# Mutating a nanobody against a GNAT family N-acetyltransferase

The target is a GNAT family N-acetyltransferase from Yersiniaceae. The site covers a stretch of strands, including Y71, E77, Q111, V157 and W159, together with neighbouring loops and helices.

Target sequence: MSEPCFIETRPDDPRVATLMAALSRECRARYGLASGDRNPVPLSRFQVPEGGFILQLLDGEPVAMGAYTRYDQDTAELDYVWTRADQRRQGLALRMVAELERRAREEGYKQAIITTGCRQPEAISLCLSLGYTPLFDVHADPARYAEPPYDGHLSFVKWLVALTAVRRRVLKAS

Starting nanobody (VHH): QVQLVESGGGLVQAGGSLRLSCAASGSNLRFARTGWYRQAPGKQRELVAAINILGEITYADSVKGRFTLSRDNAKNTVYLQMNSLKPEDTAVYYCNVEPRGSYWGQGTQVTVSS

The predicted pose of the binder on its target:
Amino acid sequence: MSEPCFIETRPDDPRVATLMAALSRECRARYGLASGDRNPVPLSRFQVPEGGFILQLLDGEPVAMGAYTRYDQDTAELDYVWTRADQRRQGLALRMVAELERRAREEGYKQAIITTGCRQPEAISLCLSLGYTPLFDVHADPARYAEPPYDGHLSFVKWLVALTAVRRRVLKAS
Amino acid sequence: QVQLVESGGGLVQAGGSLRLSCAASGSNLRFARTGWYRQAPGKQRELVAAINILGEITYADSVKGRFTLSRDNAKNTVYLQMNSLKPEDTAVYYCNVEPRGSYWGQGTQVTVSS
Repeated sequence: MSEPCFIETRPDDPRVATLMAALSRECRARYGLASGDRNPVPLSRFQVPEGGFILQLLDGEPVAMGAYTRYDQDTAELDYVWTRADQRRQGLALRMVAELERRAREEGYKQAIITTGCRQPEAISLCLSLGYTPLFDVHADPARYAEPPYDGHLSFVKWLVALTAVRRRVLKAS
Repeated sequence: QVQLVESGGGLVQAGGSLRLSCAASGSNLRFARTGWYRQAPGKQRELVAAINILGEITYADSVKGRFTLSRDNAKNTVYLQMNSLKPEDTAVYYCNVEPRGSYWGQGTQVTVSS
């Protein structure tokens, strides 16, 4: 009947700031995030022309967000996927990631990457349920994840296009 | 701070071979799209070969079957093996690495004589 309302916005939207503050409080409470859960890419890069910032509204109220930006020529990085606590367990995170993937594919990205902290089991579980491939050995001793090349971060990658349809890009000099 | 050091260029007769190397620091090539571009005098820089994060390799049509891209994660180095070289392959070859930005090496000259 009614469907979630996705809107594209900018990182400087006051509604984004509100959700970001809530995300930060939760991450601090759950994970003790002095440890650099920060994406080094400036938040301002999560908008046109390199990416996008998406809110999900329920009755005009922002209840979820997610964003993507350029990681490399072939790959969009997805980040800031978060659902307000009272709206969880309704598939909103899954739908947000699917929307980000659709938008990234339409921009020409062949792959999506998500990077999580190695101590964030909910984020890890979400990536696996969404069909992402870990760039780490799921059977390895977890202590390896604190060391190079992981440095406390676990990356997951997914094709956005069918492998038989993967397109070559001929780049002019940049 | 990403730094790329190319090596392996030089002068070679047509039909010969060269192996270019690009050693990276400040970026882990396992998590990066990495490739080689070339620029001949008076021409635009063009893709030669690239490998993306999931390992798909793309070659320019003009080099398919003659050039081979590979990566050594232990040395954090990417290689371009160039066989059956032709005078048309003469160019400055540049290493490129792309996570969260685009980084280029200084270039190495490849000259193929007739």

Residues are numbered sequentially along each chain, without an antibody numbering scheme. All structures and binding outcomes here are model predictions, so experiments could disagree. Every mutation is on the binder, and each trial is compared with the parent sequence, meaning the best design up to that point.

## Trial 1: F31→L/L54→M

With F31→L/L54→M, predicted binding is improved. In CDR1, L31 keeps the backbone hydrogen bond to target Y71 and the packing on L135, while trading P149 for S155. In CDR2, M54 lies on target Q111, V157 and W159, as leucine did. Flexible methionine may fit this largely nonpolar surface better, though neither mutation is tested alone. Binder R33 and N52 lose their links to target D74. This variant becomes the parent sequence.

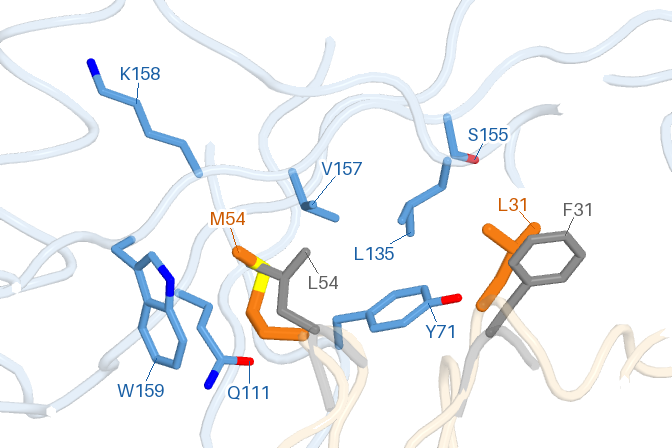
F31→L/L54→M near target Y71, L135, V157 and W159, with old side chains in gray, new ones in orange and target residues in blue. Only one of the repeated predictions is pictured each time, with dashes for its possible hydrogen bonds; the text follows the consensus of the predictions, so the two can differ.

## Trial 2: L31→M/I53→F

L31→M/I53→F is expected to be a much weaker binder. The model cannot place it reliably, so there are no new contacts to read. In the parent, L31 rests on target L135 and S155, and I53 on target T75 and V157. A phenyl ring may be a poor shape for isoleucine's spot, but M31 could also contribute. Both mutations are dropped.

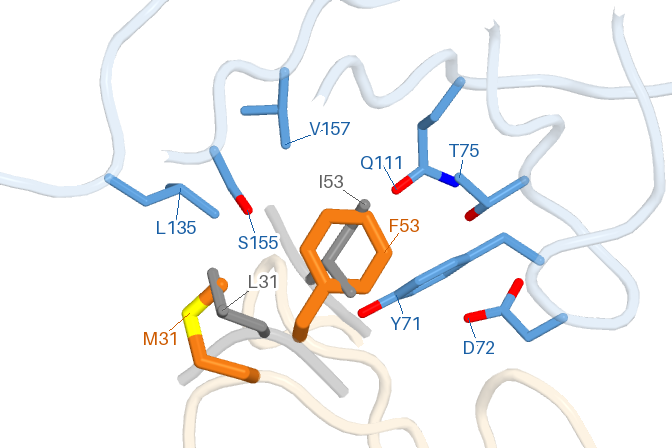
L31→M/I53→F with target Y71, T75, L135 and V157.

## Trial 3: N28→D/P99→N

The modelled interface improves with N28→D/P99→N. The local contacts hardly explain it: D28 only grazes target P149, where asparagine packed, and N99 in CDR3 leans on target Y71 as proline did.

Elsewhere, binder E56 gains a salt bridge to target R169 and the backbone of binder R100 hydrogen-bonds to target R45, while L31 leaves target S155. Removing proline's backbone constraint might let CDR3 settle differently. Both mutations join the parent sequence.

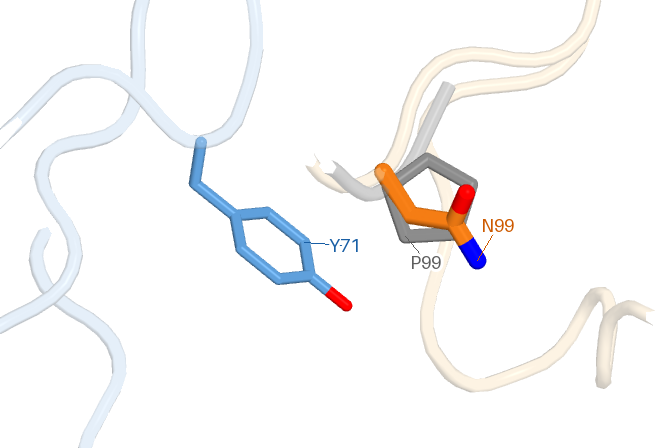
P99→N beside target Y71.

## Trial 4: R30→Y/E98→D

R30→Y/E98→D comes out behind in the prediction, despite looking good locally. Y30 packs on target L135, which arginine only brushed. D98 keeps glutamate's contact with target D72 and adds a salt bridge to R70 and a hydrogen bond to the Q73 backbone. The binder's links to target R169 and R45 disappear, but the cause of the decline is unclear. The parent stays.

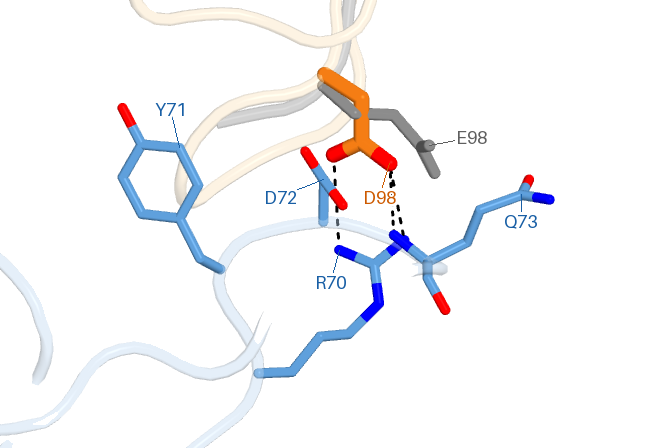
E98→D among target R70, Y71, D72 and Q73.

## Trial 5: E98→Q/R100→F

E98→Q/R100→F is predicted to diminish binding sharply. In the parent, R100 lies along target P40, V41 and Y71, pairs its backbone with that of Y71, and forms a salt bridge with E77. F100 preserves the packing and backbone bonds but puts a nonpolar ring against that carboxylate. The lost charge pairing plausibly outweighs Q98's new hydrogen bonds to target Q73. Neither mutation is kept.

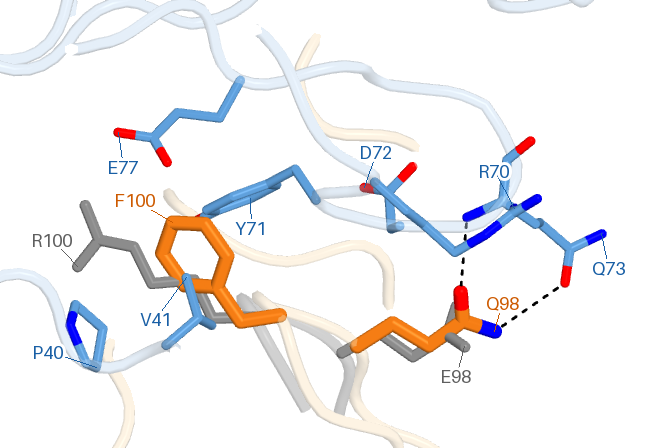
E98→Q/R100→F with target P40, V41, Y71, Q73 and E77.

## Trial 6: L31→V/E56→S

Predicted binding is essentially unchanged by L31→V/E56→S. Valine retains leucine's packing on target L135 and the backbone bond to Y71. S56 still touches target W159 but gives up the R169 salt bridge, and binder R100 loses its bond to target R45. Those links look dispensable here, although new hydrogen bonds from binder R30 and E98 may compensate. The parent is retained.

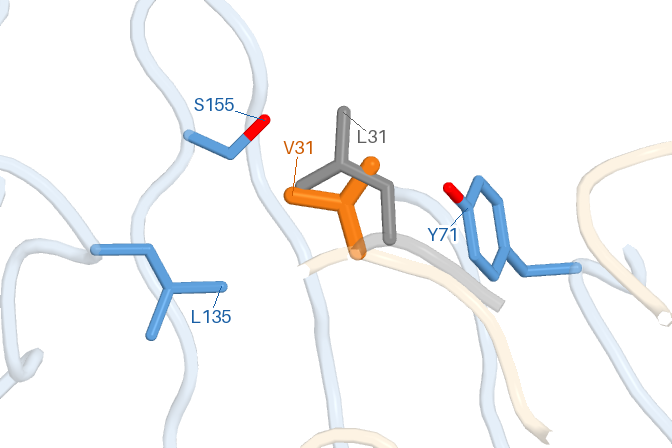
L31→V near target Y71, L135 and S155.

## Trial 7: I53→T/M54→W

The modelled interface deteriorates severely with I53→T/M54→W, and no dependable binding pose emerges. The parent's I53 sits on target T75, I113 and V157, while M54 spans Q111, V157, K158 and W159. Threonine makes one side chain smaller and more polar, and tryptophan makes the other much bulkier. Either could spoil the hydrophobic fit, and both are discarded.

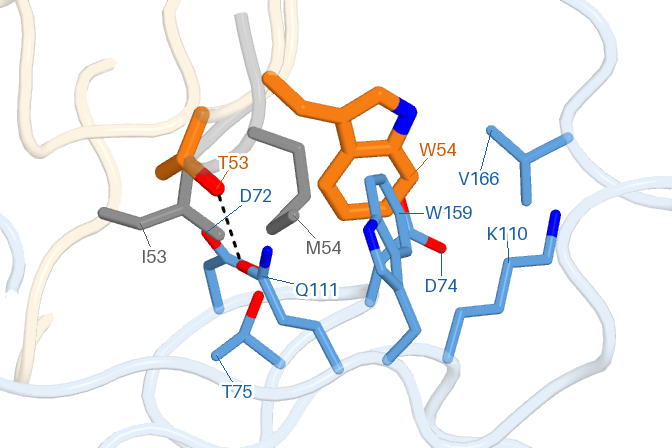
I53→T/M54→W with target T75, Q111 and W159.

## Trial 8: I53→K/R100→V

I53→K/R100→V falls far behind in the prediction, and its position on the target is uncertain. Lysine would bring a charge to the mostly nonpolar patch around target I113 and V157. Valine can neither pair with target E77 nor match arginine's reach along P40 and V41. With both regions disturbed, the blame cannot be divided. The parent is unchanged.

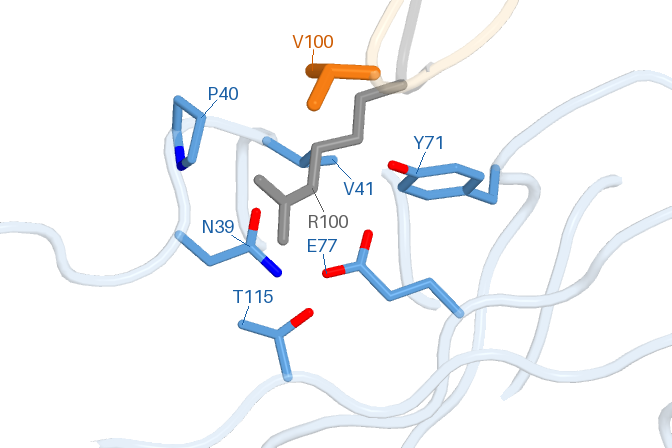
R100→V, with the variant overlaid on the parent's pose, near target P40, V41, Y71 and E77.

## Trial 9: R33→K/R100→D

For R33→K/R100→D, predicted binding is greatly reduced. The parent's R33, in CDR1, packs on target D72 and Q73 and hydrogen-bonds to Q73. Neither K33 nor D100 holds a lasting target contact, and binder E98 comes off target D72. Aspartate would face the like charge of target E77, so repulsion is a reasonable suspect. The pair is not carried forward.

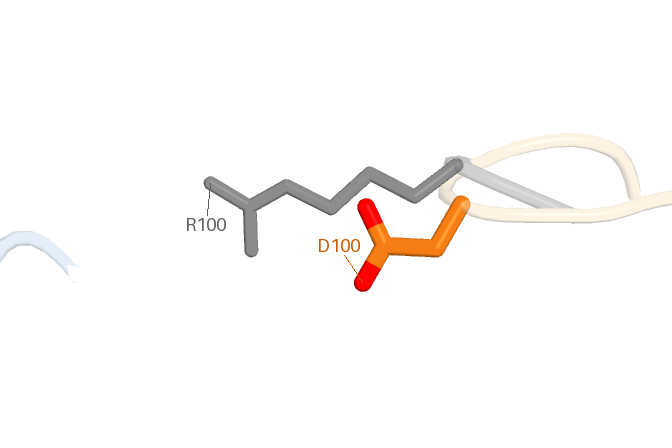
R100→D, with the parent overlaid on the variant's pose and no target residues drawn.

## Trial 10: N52→H/M54→F

N52→H/M54→F is expected to bind far more weakly. H52 gains a hydrogen bond to target D74, where asparagine had only glancing contacts with Q111 and W159, and F54 covers the same target residues as methionine. However, binder I53 loses target I113, and binder R33 loses its hydrogen bond to Q73. The rigid rings may shift their neighbours out of place. The parent stands.

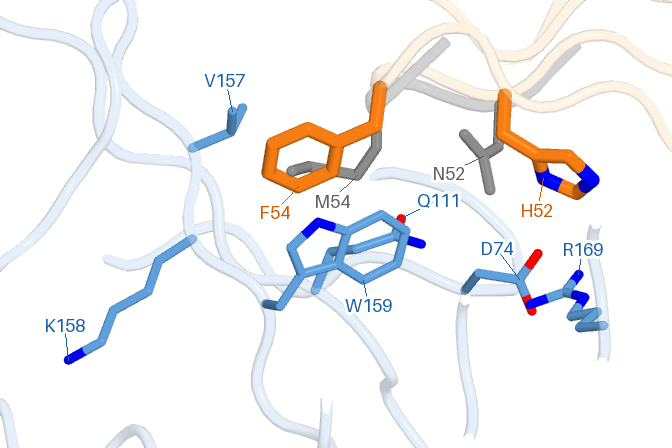
N52→H/M54→F with target D74, Q111, V157 and W159.

## Trial 11: L31→F/N99→R

L31→F/N99→R comes out about level in the prediction. F31 keeps leucine's contacts with target Y71 and L135 and also reaches Y150. R99 adds a hydrogen bond to target Y71 on top of the existing packing. These gains may offset the lost links to target R169 and R45, or both positions may simply be tolerant. The parent keeps L31 and N99.

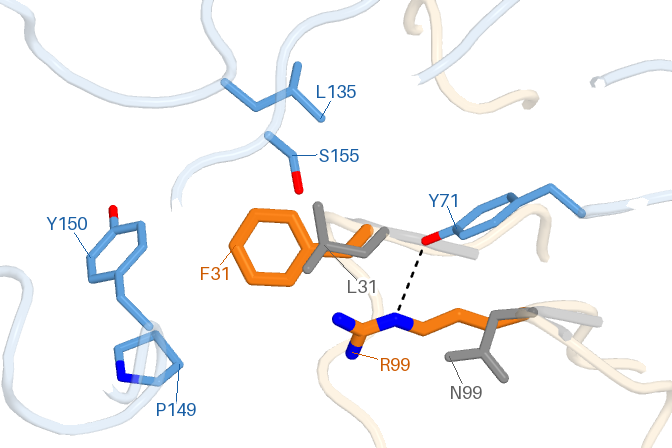
L31→F/N99→R near target Y71, L135 and Y150.

## Trial 12: R33→K/R100→Y

Predicted binding is reduced with R33→K/R100→Y. Y100 keeps the packing on target P40, V41 and Y71 and the backbone pairing with Y71, but offers E77 a neutral hydrogen bond in place of a salt bridge. K33 merely skims target D72 and D74, without arginine's bond to Q73. Both substitutes seem to provide weaker polar contacts, and neither is adopted.

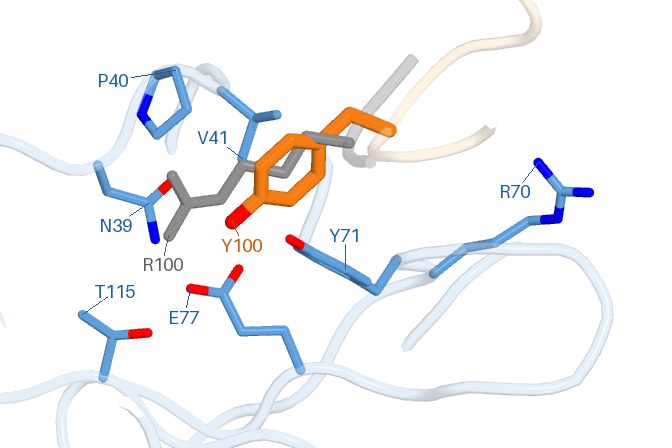
R100→Y with target P40, V41, Y71 and E77.

## Trial 13: R33→H/E98→R

With R33→H/E98→R, the modelled interface deteriorates badly. Both original residues packed on target D72, whereas H33 and R98 hardly touch it, and the hydrogen bond from position 33 to target Q73 is gone. A positive charge at 98 might seem suited to this acidic turn, yet no salt bridge forms. Fit probably matters as well as charge. The parent remains.

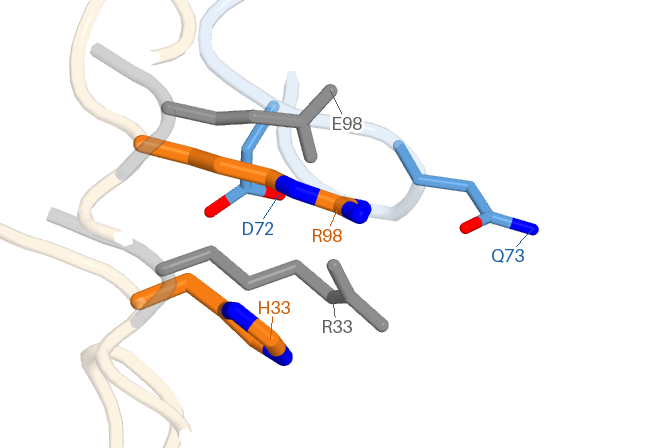
R33→H/E98→R beside target D72 and Q73.

## Trial 14: R30→V/N52→F

R30→V/N52→F is predicted to diminish binding. V30, like arginine, makes little contact. F52 reaches much further than asparagine, spreading over target D74, K110, Q111, W159 and V166. Meanwhile binder I53 shifts off target I113 and V157 toward Y71, and binder R33 swaps its Q73 bond for a D74 salt bridge. The added surface may come at the expense of I53's fit. The variant is set aside.

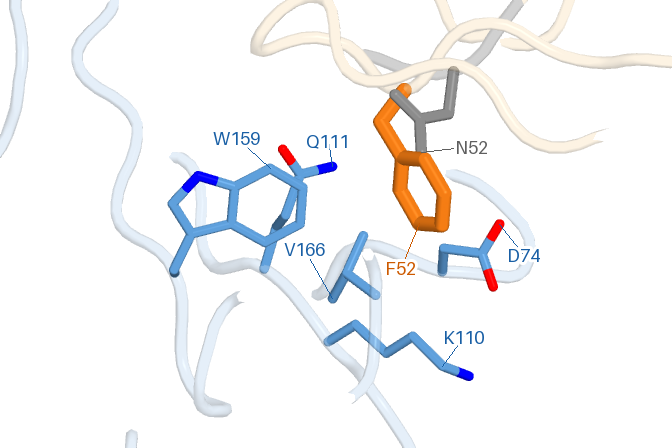
N52→F among target D74, K110, Q111, W159 and V166.

## Trial 15: R33→T/T58→Q

R33→T/T58→Q is expected to be a weaker binder. T33 hydrogen-bonds to target D72, but the short side chain lacks arginine's packing and its bond to Q73. Q58, in CDR2, finds no stable partner, where threonine was only just in reach of target R169. Position 33 is the likelier cause, since it had more to lose. The parent is kept.

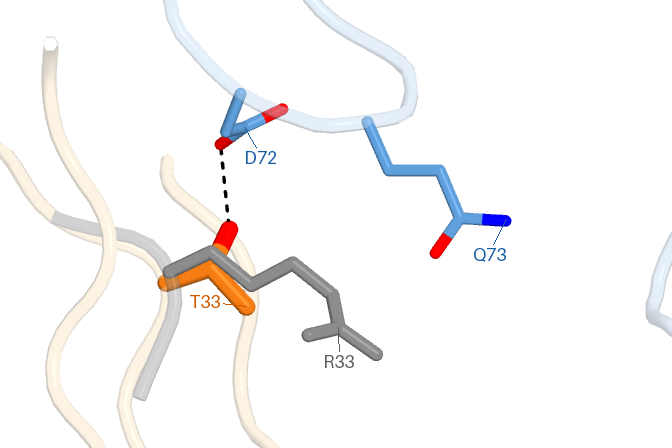
R33→T next to target D72 and Q73.

## Trial 16: R33→K/R100→W

R33→K/R100→W comes out far behind in the prediction. K33 packs on target D72 but misses Q73. W100 keeps arginine's packing and backbone bonds and hydrogen-bonds to target E77, though without a salt bridge. This variant differs from trial 12 only at position 100 and fares worse, suggesting that the bulkier indole suits the spot less well than tyrosine. Neither mutation is retained.

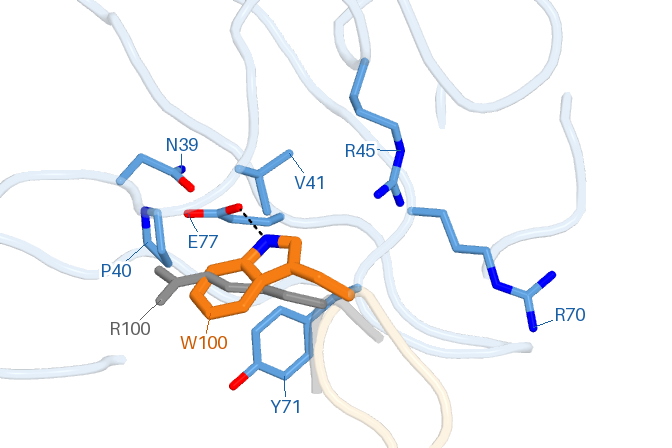
R100→W with target P40, V41, R45, Y71 and E77.

## The final design

The best design overall comes from trial 3 and carries N28→D/F31→L/L54→M/P99→N. It is expected to be a much stronger binder than the starting nanobody, and its interface is modelled with confidence.

Final sequence: QVQLVESGGGLVQAGGSLRLSCAASGSDLRLARTGWYRQAPGKQRELVAAINIMGEITYADSVKGRFTLSRDNAKNTVYLQMNSLKPEDTAVYYCNVENRGSYWGQGTQVTVSS

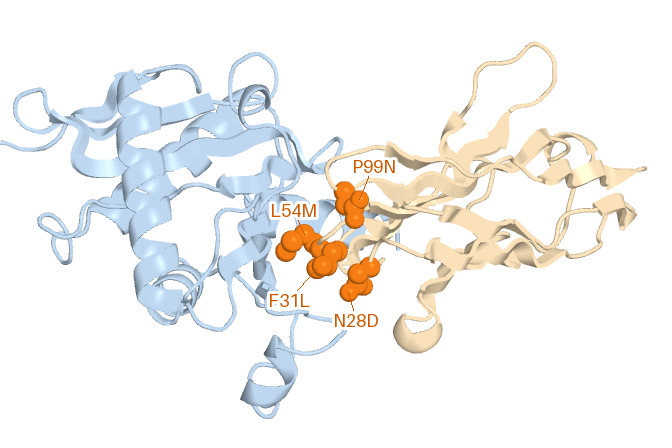
The whole final complex, with the target in pale blue, the binder in pale orange and side chains that differ from the start as orange spheres.

## What this target wants from a binder

Because the mutations come in pairs, these preferences are inferences. The predictions favor arginine at binder position 100, where it combines packing on target P40, V41 and Y71 with a charge that complements E77. They also favor arginine at 33, reaching target D72 and Q73, with E98 alongside. Every variant that replaces one of these three residues falls behind, even those that keep a similar charge.

In CDR2, the preference is for aliphatic side chains: branched I53 on target T75, I113 and V157, and flexible M54 across Q111, V157 and W159. Position 31 appears to accept several hydrophobic side chains against target L135, with its backbone bonded to Y71. Position 99 accommodates asparagine or arginine on target Y71, and the salt bridge from binder E56 to target R169 looks optional.

The predictions argue against rings at binder positions 52 to 54, polar or charged residues at 53, and neutral or acidic residues at 100. Extra contacts do not appear to pay when they disturb the hydrophobic fit of CDR2 or cost the salt bridge to target E77.